The target is a MORN repeat variant from Aquisalinus luteolus, possibly a single domain of the full protein. Its binding site consists of strands near the N-terminus and their adjoining loops, offering a free strand edge, a small hydrophobic patch and several charged side chains.

Target sequence: MIIQDCESGVIFEERYYFEGEHHRDEGPAIIERNAEGFVDHEEFIQDGRYSRADGPAIIDTDPNSKIIKKEEWYLDGKCHRADGPAIIERDPSTGKVVKQEYWSNGKKYDPPDNNLPNLNP

The starting design is an 83-residue minibinder: QRRFVARRGLSIDLGAGFRSRLEDVDGQPVLHLPNQPPLTVTEEQLAAVIREAFREMFGEDALEESEALRIARNALKRARAAQ

Predicted structure:
């Protein structure tokens, strides 16, 4: 599916499907742009499930500040990230992280003692 | 005598030859479908058209109602801005 401005040619929405489900082999299966053509939303989906191995599967970017205001990491339909928070939200004006959550294989967890000094009391 | 005028609004191409055009005419969203008179549509009516097209291309439940409403809402917002 493509939704496009007839005069400017800007593509506002792209949605890729295979056998009736959202799917794209490489790149996001859903892309949204503003009137200037800036990509402000992306979703990576394979076989109808959110999935991306090398980055967030869902990305929201503020078109004015260029700050990624929300990202969510998924692998095979499960919220998951091995090396950091799987869900991050940022203030779109400052870039300051205002929410983060850690997930492994669809289960939320508390990160290991990175807030407790192991050598420095 | 007759001039070609660039089409206004948004092209909505769902694939498999399904193509429509959505424009805002004096605050009224108007949907152009092949071989049909233009239709003034609500958000819900536009979502129903999109969902039916997906059902014809990909089968039952190919597009959830909430997703069709989101697509329709965004298309109407953009068509209003493009006038």
């Amino acid at each position: 599916m493509i939704i496009q401005d007839c005069e400017s040619g800007v593509i506002f929405e792209e949605r890729y499907y295979f056998e009736g489900e959202h799917h794209r082999d490489e790149g996001p299966a859903i892309i949204e742009r503003n009137a200037e053509g800036f990509v402000d939303h992306e979703e990576f989906i394979q076989d109808g499930r959110y999935s991306r191995a090398d980055g967030p599967a869902i990305i929201d970017t503020d078109p004015n500040s260029k700050i990624i205001k929300k990202e969510e990491w998924y692998l095979d339909g499960k919220c998951h990230r091995a090396d950091g928070p799987a869900i991050i939200e940022r203030d779109p004006s400052t870039g300051k992280v205002v929410k983060q959550e850690y997930w492994s294989n669809g289960k939320k967890y508390d990160p290991p003692d990175n807030n407790l000094p192991n050598l420095n009391p | 005598q007759r001039r070609f005028v660039a089409r206004r609004g948004l092209s909505i191409d769902l694939g498999a030859g399904f193509r429509s055009r959505l424009e805002d005419v004096d605050g009224q969203p108007v949907l152009h479908l092949p071989n049909q008179p233009p239709l003034t549509v609500t958000e819900e009516q536009l979502a129903a058209v999109i969902r039916e097209a997906f059902r014809e291309m990909f089968g039952e439940d190919a597009l959830e109602e909430s997703e069709a409403l989101r697509i329709a809402r965004n298309a109407l917002k953009r068509a209003r801005a493009a006038q």

All structures and binding changes here are a model's predictions for each variant, not measurements.

The binder's first strand pairs with the target's edge, with backbone hydrogen bonds from G9, S11 and D13 to target C6, Q4 and I2. Binder L10, I12 and L14 cover the hydrophobic patch around target M1, I3 and F12. The first helix meets target Y17, and the second faces target E13, R15 and E32. Each design is built on and compared with the best so far, the reference, which is initially this starting sequence.

The first design combines F54M and I71V and is about as likely to bind as the reference, by the model. In the first helix, methionine keeps the phenylalanine's contact with target Y17. In the second, valine still reaches target M1 but no longer R15. This trimming is tolerated, but neither substitution is carried forward.

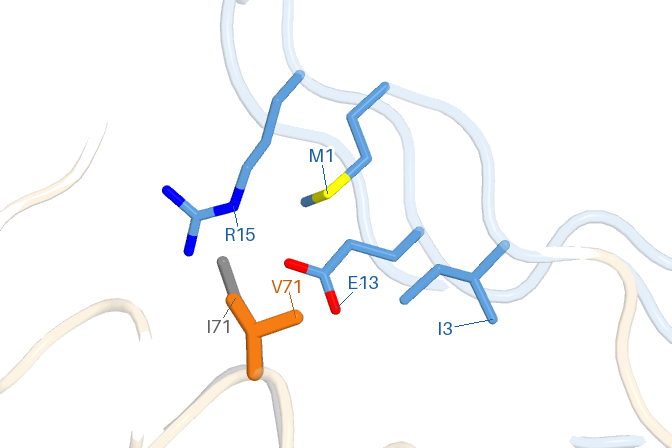
I71V near target M1, I3, E13 and R15, with the old side chain gray, the new one orange and target residues blue. The close-ups each come from a single predicted structure, whose polar contacts are dashed; the text counts only contacts that most of the models share.

S11L with F54Q also leaves the predicted chance of binding essentially unchanged, so the reference stays. Position 11 holds target Q4 through its backbone, which leucine can do as well as serine. Glutamine at 54 only grazes target M1 and Y17, suggesting that the aromatic contact there is dispensable.

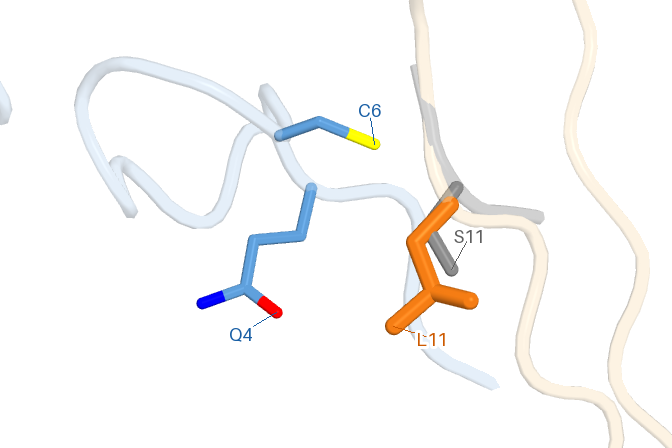
S11L beside target Q4 and C6.

With F54Y and I71W, the model finds binding far less likely, and it cannot place the binder reliably. Tryptophan may be too bulky for the space isoleucine fills against target M1 and R15, though the tyrosine could share the blame.

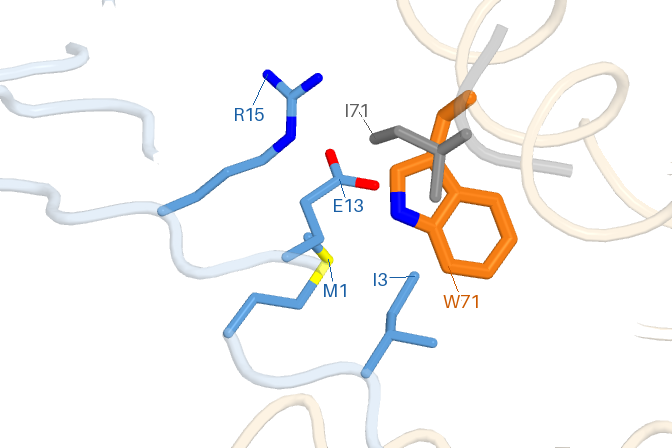
I71W with target M1, I3, E13 and R15.

L10F alone makes the binder far less likely to bind, by the model. This first-strand leucine nestles among target I3, D5 and F12, whereas the variant has no dependable docking position. A larger, rigid ring probably fits poorly so close to the paired backbones.

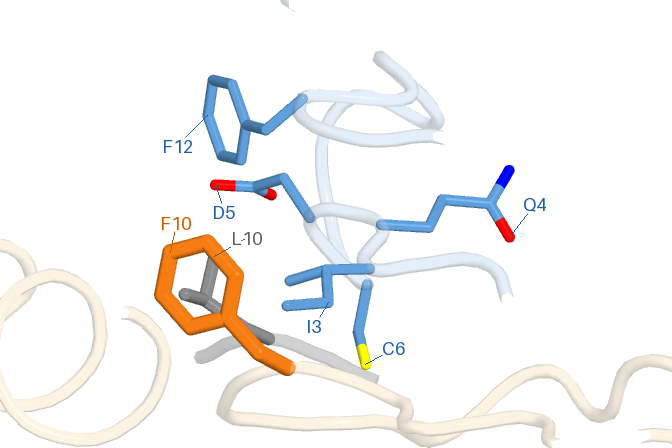
L10F among target I3, Q4, D5, C6 and F12.

Pairing A62S with R70Y gives a design predicted to be far more likely to bind, and it becomes the reference. Loop residue 62 only brushes target G20 in either form. In the second helix, R70 forms salt bridges with target E32 and E43 but sits close to the like-charged target R15. Tyrosine instead lies against R15 and hydrogen bonds to E32. Relief of repulsion is a plausible explanation, although this design does not separate the two substitutions.

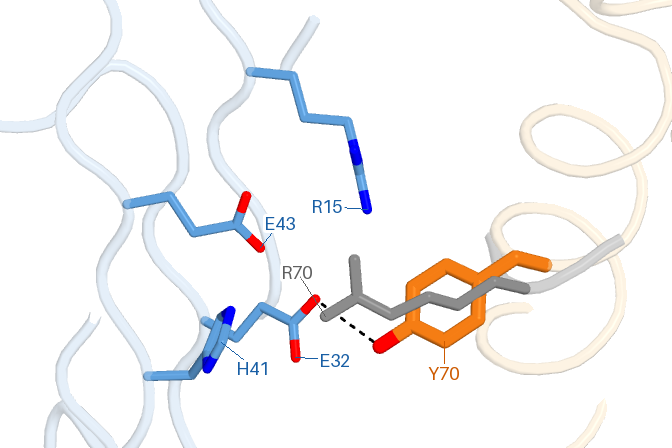
R70Y facing target R15, E32, H41 and E43.

Y70F lowers the modelled likelihood of binding. Without the hydroxyl, the hydrogen bond to target E32 disappears and the ring only skims target R15. The hydroxyl seems to help seat the ring, and tyrosine is retained.

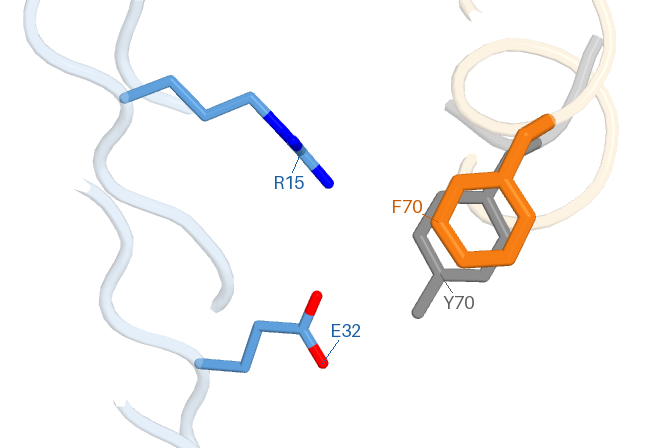
Y70F next to target R15 and E32.

The I50L design is more likely to bind, by the model, and takes over as the reference. Neither side chain at this first-helix position makes a lasting contact with the target. Binder Y70 now also rests against target E32, which might reflect a shift in helix packing, but no direct contact explains the gain.

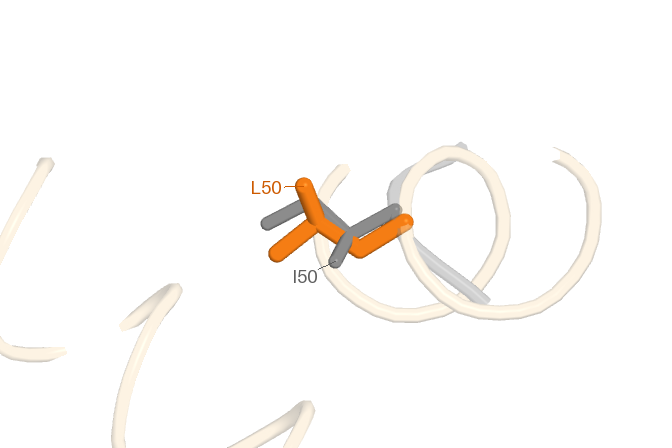
I50L, with no target residue near enough to be drawn.

A6L together with L10V makes binding less likely in the prediction. The new loop leucine gains only a glancing contact with target E7. Valine at 10 keeps target I3 and F12 but trades D5 for Q4, and binder F58 loses target Y17. Valine may fill the patch less well than leucine, though the loop substitution could also contribute.

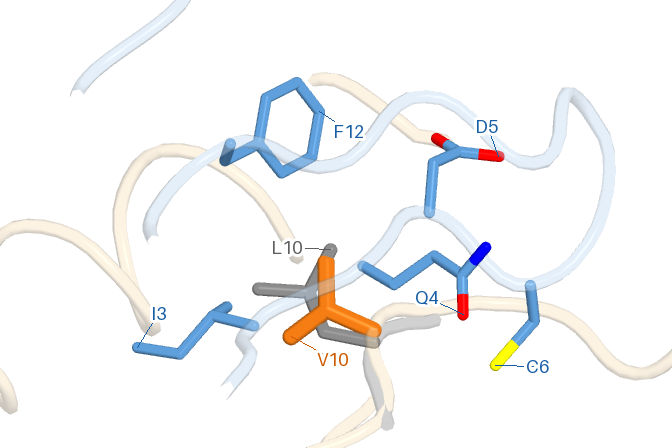
L10V among target I3, Q4, D5, C6 and F12.

The model rates E67F with R78K far less likely to bind, and gives it no trustworthy arrangement. Both positions lie in the second helix. In the reference, E67 forms a salt bridge with target R15 and hydrogen bonds to target Y17 and H22, while R78 leans on target F12 and pairs with target E13. Phenylalanine cannot replace the glutamate's polar bonds, and lysine keeps the charge but lacks arginine's flat guanidinium group. Either loss could matter.

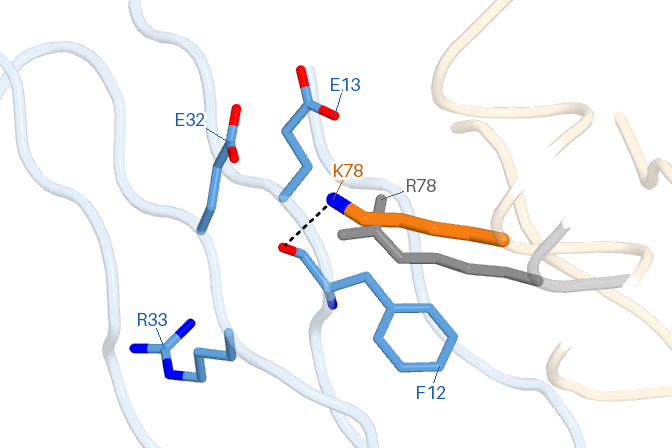
R78K near target F12, E13, E32 and R33.

For F54V with I71P, the predicted chance of binding falls steeply. The original residues contact target Y17, M1 and R15, and the variant finds no settled position. Proline lacks the backbone amide hydrogen that a helix needs, so a distorted second helix is a reasonable suspect, though the valine's effect is not isolated.

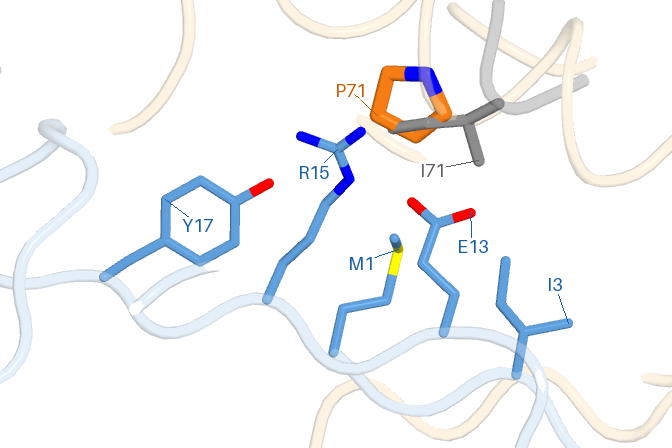
I71P with target M1, I3, E13, R15 and Y17.

Y70R, which restores the starting residue, is less likely to bind, by the model. The tyrosine's hydrogen bond and packing with target E32 go, and a positive charge again sits beside target R15. Because binder S62 remains, this comparison supports a benefit from the tyrosine itself.

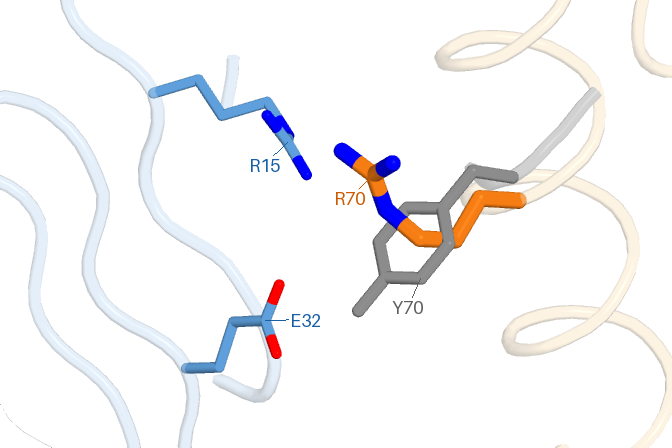
Y70R beside target R15 and E32.

I12V leaves the design far less likely to bind, according to the model. Both residues contact target I3 from the first strand, so the contacts do not account for so large a drop. Perhaps the fit beside the paired strands depends on isoleucine's extra carbon.

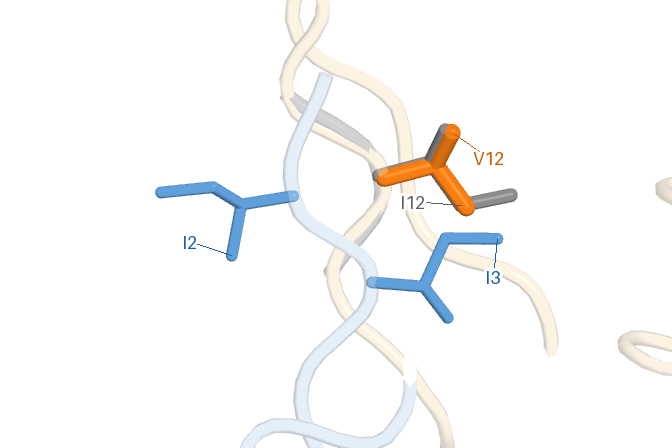
I12V against target I2 and I3.

F18Y and N74R together raise the predicted likelihood of binding, and both enter the reference. Position 18, in the second strand, has no persistent target contact before or after. In the second helix, N74 hardly reaches target E13, whereas arginine forms salt bridges with target E13 and E32 and lies along E32. Binder F54 also picks up target M1. A long, positive side chain suits this acidic pair and is the likelier cause, but an indirect effect of F18Y remains possible.

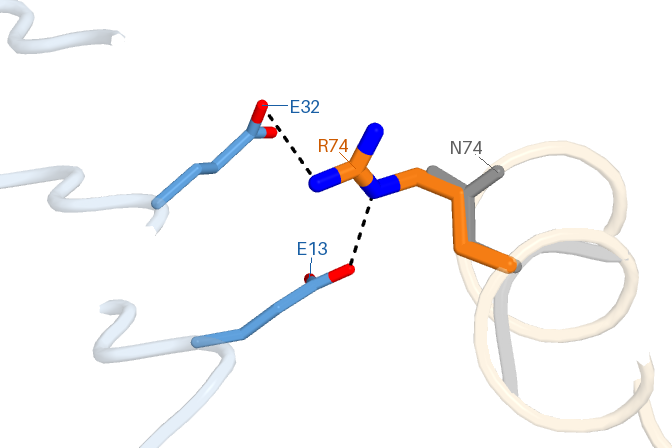
N74R facing target E13 and E32.

A design carrying R7I and L10Q is far less likely to bind, by the model, and its placement is uncertain. In the reference, loop residue R7 makes only marginal contact with target C6 and E7, while L10 sits against target I3, D5 and F12. Putting a polar amide on that largely hydrophobic patch is probably the costlier substitution.

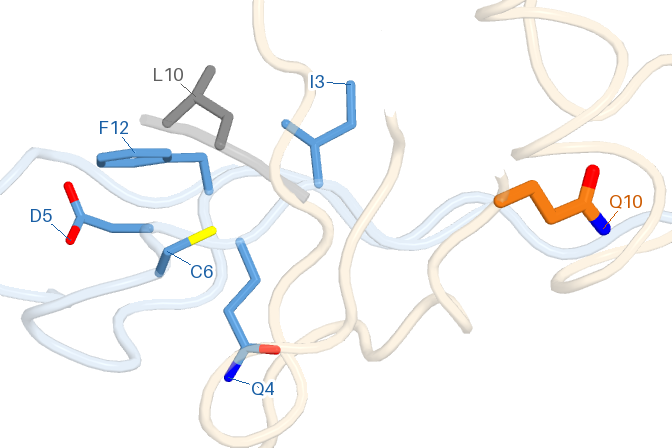
L10Q, laid onto the earlier design's pose, with target I3, Q4, D5, C6 and F12.

Combining I12Y with S62N sharply reduces the modelled chance of binding, and no convincing complex emerges. S62 is peripheral, just grazing target G20, so suspicion falls mainly on the tyrosine, which may be too large for isoleucine's place against target I3.

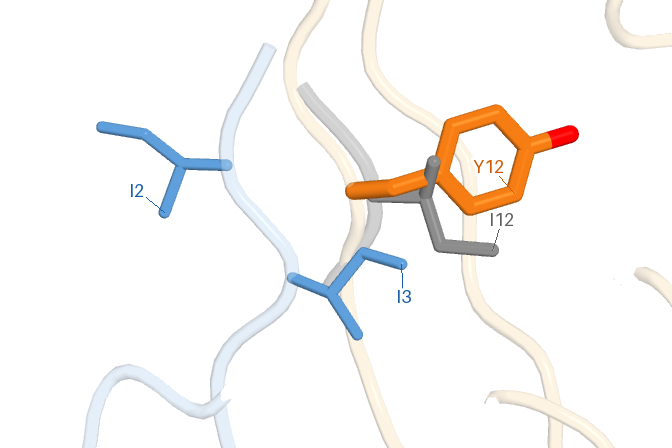
I12Y beside target I2 and I3.

With I71L and R74E, binding is predicted to be less likely. Leucine keeps target M1 and R15 and adds E13, although binder F54 loses target M1. Glutamate at 74 gives up the salt bridges to target E13 and E32 and brings a negative charge toward them. The charge reversal is the more natural explanation, though the two effects are not separated.

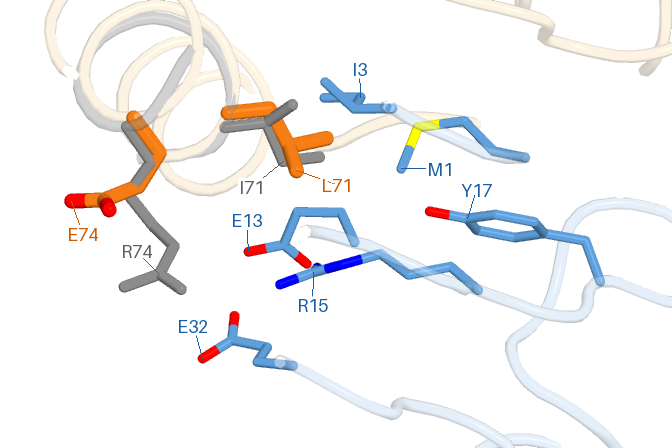
I71L and R74E with target M1, I3, E13, R15, Y17 and E32.

The best design overall carries F18Y, I50L, A62S, R70Y and N74R. By the model, it is far more likely to bind than the starting design, and its interface is confidently predicted.

Final sequence: QRRFVARRGLSIDLGAGYRSRLEDVDGQPVLHLPNQPPLTVTEEQLAAVLREAFREMFGEDSLEESEALYIARRALKRARAAQ

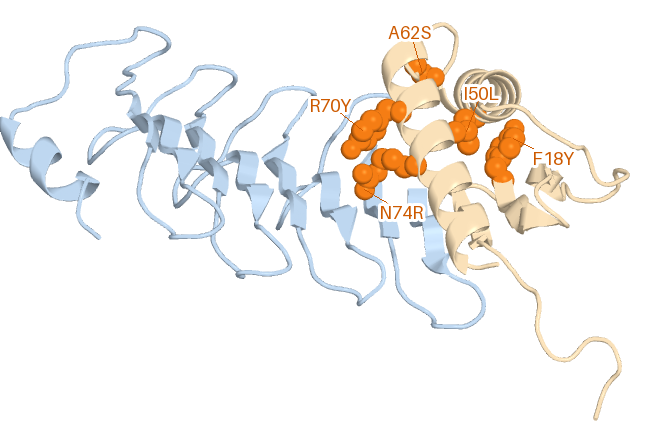
The whole final complex, with the target pale blue, the binder pale orange and side chains that differ from the start as orange spheres.

For this target, the predictions favor a binder strand that pairs with the backbone from target I2 to C6 and lays closely fitted aliphatic side chains beside it. Leucine at binder position 10 and isoleucine at 12 fare best, and every design with a smaller, aromatic or polar replacement at either loses ground. Positions 11 and 54 look more forgiving, and leucine at 50 helps without a direct contact.

Along the second helix, the predictions favor matching the target's charges locally: glutamate at 67 for target R15, arginine at 74 for target E13 and E32, and arginine at 78 lying on target F12 and bonding to the backbone of target R33. Position 70, between the oppositely charged target R15 and E32, does best with a neutral, hydrogen-bonding tyrosine, while 71 suits a modest aliphatic residue against target M1. The things to avoid are a positive charge or a ring without a hydroxyl at 70 and, on the less certain evidence of paired substitutions, an acid at 74, loss of the acid at 67, and tryptophan or proline at 71.